The target was a bacterial coenzyme Q-binding protein COQ10 START domain-containing protein.

Target sequence: MPTKVFETYIKAPVQKLWDFHSSASALRILTPAEQEIQLISQNLDVKEGALHEMKTKQFGIWITWKARITKVNPPHGFTDTAEKSPFKSWTHHHDFIENEGDCILRDTIHYELKGGPLAKLIDEIAVSEKLDKMFKYRHRVTKEHLETEQAKINAELFDSATSYVSDFELHEPKEEASTP

Starting minibinder sequence: EDLDVDFDEDFDDFDDAFDYLAKDLDAAKALAKFFFKGYKKSKDSDKYVYLAFALYTVRLIKAMEKEQQ

All structures and effects described here were computed, by comparing predicted interfaces, and none was measured.

## Variant 1: Phe14 and Val49

For binding to the target, the binder swaps Phe14Gln and Val49Gln were predicted to be very harmful. In the parent, Phe14 lay against the target's Gln58, Phe59, Ile61, Ile63, Leu118 and Ile122, and Val49 against Phe59 and Ile125. The variant could not be placed reliably, perhaps because polar amides suited this oily surface poorly.

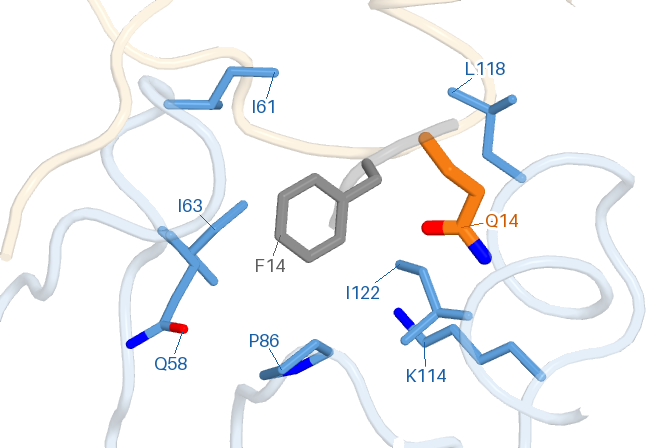
Phe14Gln, laid onto the parent's pose near Ile61, Ile63, Leu118 and Ile122, with the old side chain gray, the new one orange and target residues blue. Only one of the repeated predictions is pictured each time, with dashes for its possible hydrogen bonds; the discussion ignores those that don't recur across predictions.

## Variant 2: Asp12 and Asp13

For the Asp12His and Asp13Ile variant, the modelled interface was far weaker. These loop aspartates had formed salt bridges with the target's Lys84 and Lys114, respectively. No dependable binding mode emerged, plausibly because neither replacement offered the lysines a negative charge.

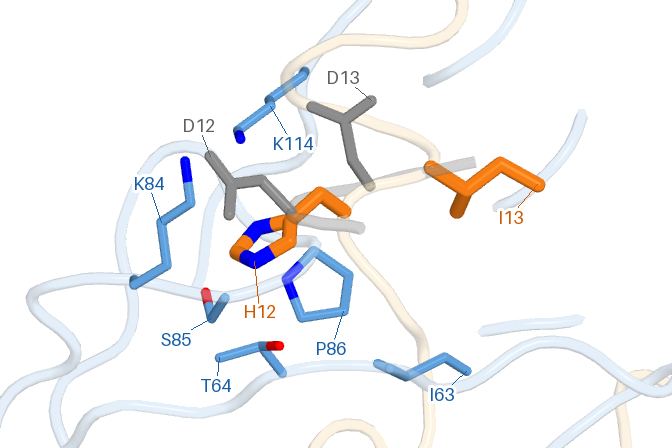
Asp12His and Asp13Ile, with the target's Lys84, Pro86 and Lys114.

## Variant 3: Asp13 and Asp15

Introducing Asp13Glu and Asp15Phe sharply lowered predicted binding and left the pose uncertain. Asp15, in the binder's first helix, had hydrogen-bonded to the backbone of Leu118 and Ala119, where a target helix begins. A carboxylate suits the exposed amides at such a helix end, whereas phenylalanine cannot replace it there. Glu13 kept its charge, but its extra length may also have mattered.

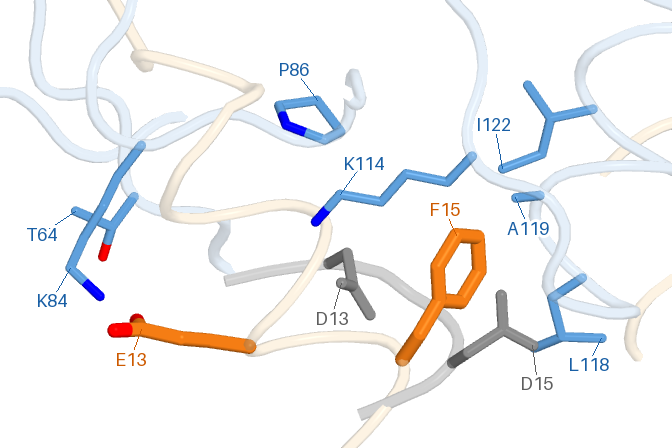
Asp13Glu and Asp15Phe, laid onto the parent's pose near the target's Lys114, Leu118 and Ala119.

## Variant 4: Phe11 and Phe14

When Phe11Tyr and Phe14Leu were made, predicted recognition of the target deteriorated. Tyr11 hydrogen-bonded to the target's Lys84 in place of Phe11's backbone pairing with Thr64. Leu14 retained only Leu118 from the broad patch that Phe14 had covered, suggesting that hydrophobicity without the ring's reach was insufficient. Other contacts shifted too, including the loss of Asp15's bond to the target's Ala119.

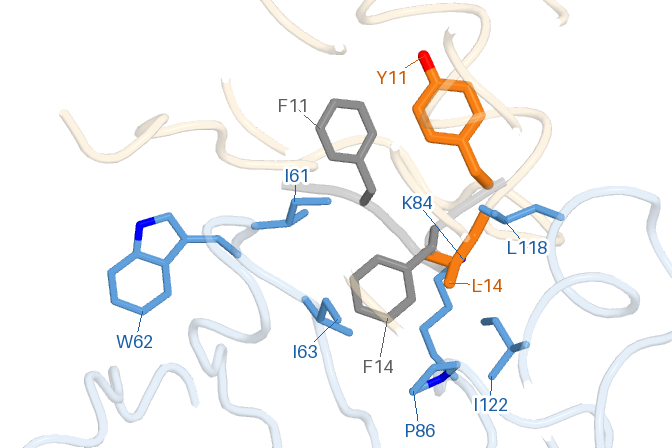
Phe11Tyr and Phe14Leu, with the target's Trp62, Ile63, Lys84 and Leu118.

## Variant 5: Phe11 and Phe18

Where Phe11Leu and Phe18Asp were made, the binder's computed affinity fell steeply, and its placement became unreliable. Phe18 had rested on the target's Leu118, an unfavorable neighbor for a charged group. Phe11 had bonded through its backbone, which leucine could in principle also do, so the aspartate was the likelier cause, though it was not tested alone.

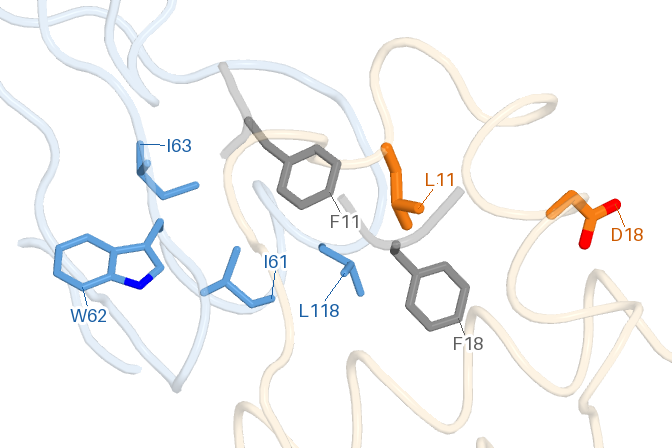
Phe11Leu and Phe18Asp, laid onto the parent's pose near the target's Ile61, Trp62 and Leu118.

## Variant 6: Phe14 and Phe18

With Phe14Asp and Phe18Ala installed, the variant was predicted to be a far inferior binder. Both rings had covered the target's Leu118 from the first helix. Exchanging them for a charge and a methyl group presumably stripped away much of the nonpolar interface, and no convincing complex was found.

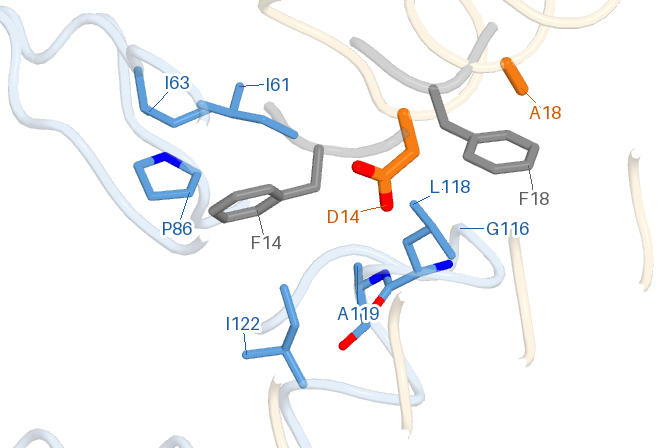
Phe14Asp and Phe18Ala, laid onto the parent's pose near the target's Ile61, Ile63, Leu118 and Ile122.

## Variant 7: Asp15 and Phe53

For target binding, Asp15Val with Phe53Met was computed to be highly detrimental. Phe53, in the binder's third helix, had contacted the target's Phe59, Leu118, Leu121 and Ile122. Flexible methionine may have filled that space less well, while valine could not make Asp15's side-chain hydrogen bonds. No trustworthy pose was available to distinguish these explanations.

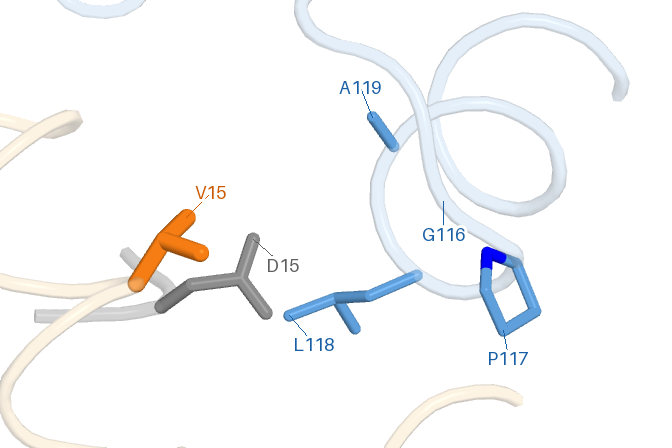
Asp15Val, with the target's Gly116, Pro117, Leu118 and Ala119.

## Variant 8: Asp15 and Tyr50

The interface of the Asp15Leu and Tyr50Ile variant was predicted to bind much worse, with no well-defined geometry. Tyr50 had leaned on the target's Phe59 and hydrogen-bonded to the Gly60 backbone. Both swaps thus replaced a partner of the target's main chain with plain hydrocarbon, probably leaving polar groups unsatisfied.

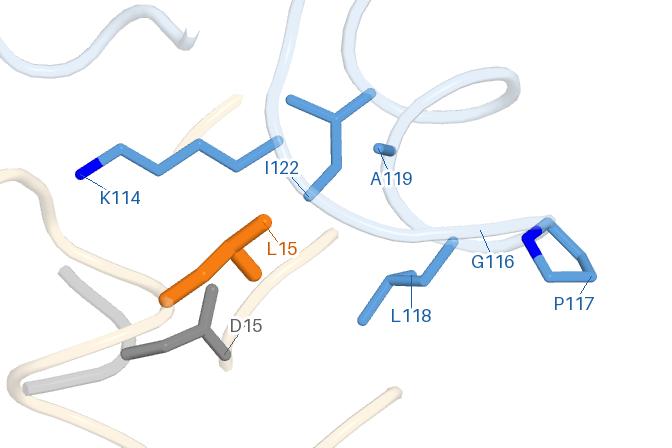
Asp15Leu, with the target's Gly116, Pro117, Leu118 and Ala119.

## Variant 9: Ser45 and Tyr48

Introducing Ser45Tyr and Tyr48Lys in the third helix raised predicted binding. Tyr45 gave up serine's hydrogen bond to the target's Glu129, but kept Ala126 and added Lys130. Lys48 settled against the target's Ile125, which Tyr48 had only grazed. The wider coverage of this target helix apparently outweighed the lost bond and a lost salt bridge between binder Asp44 and target Lys133. This variant became the parent.

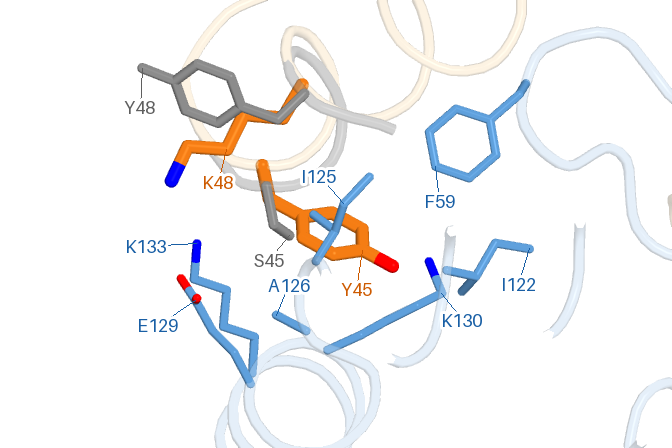
Ser45Tyr and Tyr48Lys, with the target's Ile125, Ala126, Glu129 and Lys130.

## Variant 10: Asp6 and Asp13

Once Asp6Asn and Asp13Leu were made, modelled recognition deteriorated severely, and the binder had no clear placement. In the parent, Asp6 paired with the target's Lys57, while Asp13 touched Pro86 and paired with Lys114. Asparagine nearly preserves aspartate's shape and leucine can still pack, so the missing charges were a reasonable explanation.

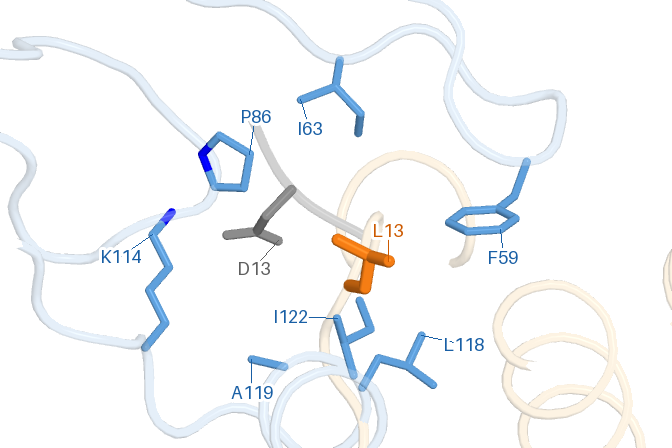
Asp13Leu, laid onto the parent's pose near the target's Pro86 and Lys114.

## Variant 11: Asp12 and Val49

Where Asp12Glu and Val49Tyr were made, expected affinity dropped far below the parent's. Glutamate retained the charge that had engaged the target's Lys84, although on a longer arm. Tyrosine may have been too bulky where Val49 met the target's Phe59. Without a credible model of the complex, either swap could have been responsible.

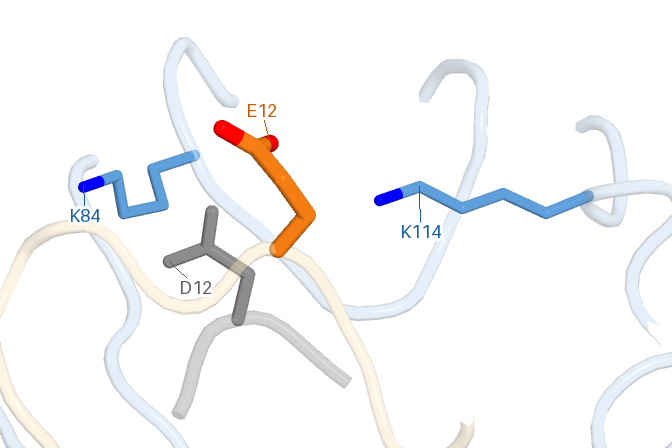
Asp12Glu, with the target's Lys84 and Lys114.

## Variant 12: Asp10 and Leu55

With Asp10Thr and Leu55Lys installed, the design was predicted to be a superior binder. Asp10 had formed a salt bridge with the target's Lys55 and a hydrogen bond with Thr64. Thr10 lost both but extended its packing from Lys55 and Trp62 to Ile63 and Thr64, as might suit a branched residue lying along a strand. Binder position 55 made no lasting target contact before or after, so contacts could not explain any contribution from it. Both swaps were carried forward.

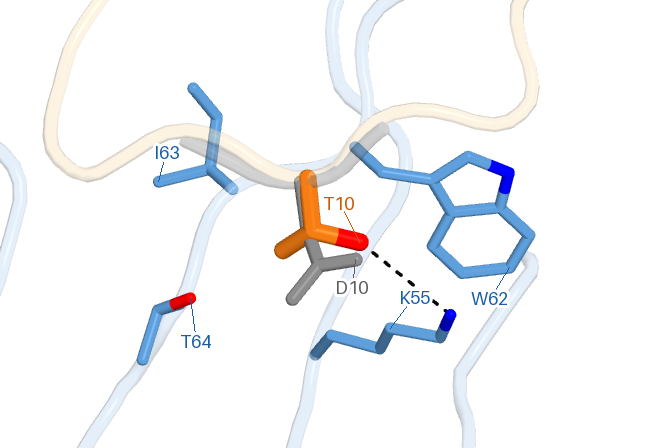
Asp10Thr, with the target's Lys55, Trp62, Ile63 and Thr64.

## Variant 13: Phe35 and Lys48

For binding to the target, Phe35Trp with Lys48Phe was predicted to be beneficial. In the second helix, Phe35 had only brushed the target's Phe59, whereas the larger Trp35 reached Ile61. Phe48 lost lysine's contact with the target's Ile125 and made no stable new one. Binder residues Phe34, Val49 and Phe53 gained contacts with Ile61, Ile122 and Leu121, respectively, while Phe14 left Ile61. The gain may therefore have come from general repacking. This variant became the parent.

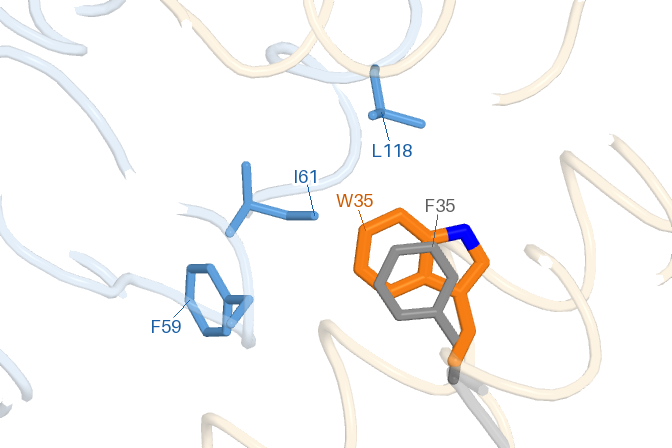
Phe35Trp, with the target's Phe59, Ile61 and Leu118.

## Variant 14: Tyr45 and Phe53

For the Tyr45Val and Phe53Arg variant, the computed interface bound far worse. Val45 still touched the target's helix, trading Ile125 for Lys130. Arg53 kept only Phe59 and lost Leu118, Leu121 and Ile122, suggesting that this hydrophobic cluster accommodated a charge poorly. The binder's Thr10 and Phe14 also lost some packing.

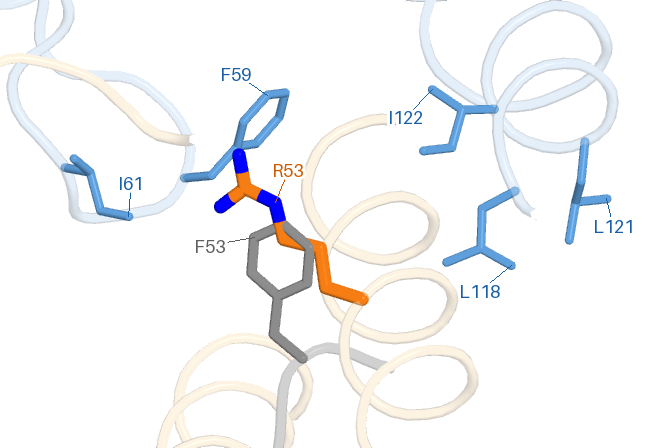
Phe53Arg, with the target's Phe59, Leu118, Leu121 and Ile122.

## Variant 15: Phe11 and Phe53

Introducing Phe11Trp and Phe53Gly greatly lowered predicted binding and gave no reliable pose. Phe11 had rested on the target's Ile61 and paired its backbone with Trp62 and Thr64, an arrangement that a larger ring might have disturbed. Glycine removed Phe53's side chain altogether and may also have destabilized the third helix.

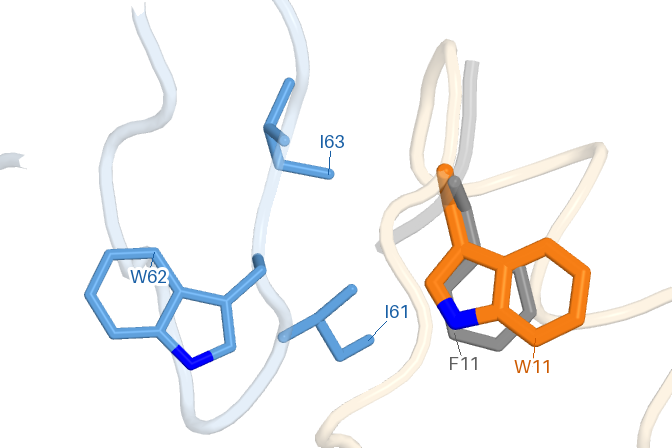
Phe11Trp, with the target's Ile61, Trp62 and Ile63.

## What the target favored

The best design was variant 13, which carried Asp10Thr, Phe35Trp, Ser45Tyr, Tyr48Phe and Leu55Lys relative to the start. It was predicted to bind far better than the starting design, with a confidently modelled interface.

Final sequence: EDLDVDFDETFDDFDDAFDYLAKDLDAAKALAKFWFKGYKKSKDYDKFVYLAFAKYTVRLIKAMEKEQQ

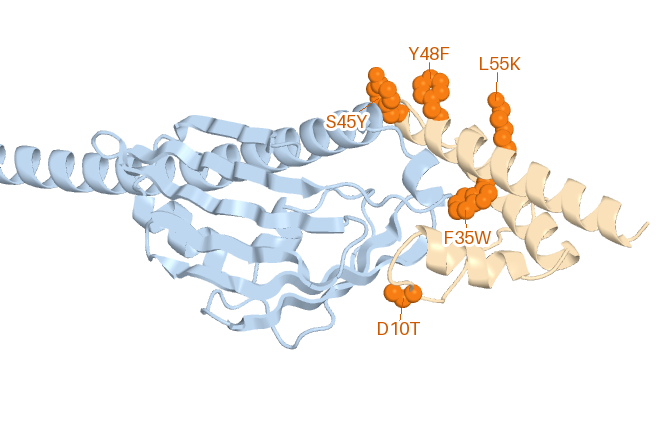
The final complex, with the target pale blue, the binder pale orange and the side chains that differ from the start as orange spheres.

The predictions favored an aromatic center, with binder Phe14, Phe18 and Phe53 covering the nonpolar surface around the target's Phe59, Leu118 and Ile122, and a compact Val49 alongside. They also favored backbone recognition: binder Phe11 paired with the target's Trp62 and Thr64, Asp15 bonded to Leu118 and Ala119, and Tyr50 bonded to Gly60. Around this center, binder aspartates 6, 12, 13, 44 and 46 met target lysines 57, 84, 114, 133 and 130 in the final model.

Predicted gains accompanied broader packing at the margins, with threonine at binder position 10, tryptophan at 35 and tyrosine at 45. The results argued against smaller or charged replacements for the central phenylalanines, hydrocarbon at 15, and changes to the aspartates at 12 and 13. Because every swap came with a second, these preferences were inferred from pairs and not isolated for any single position.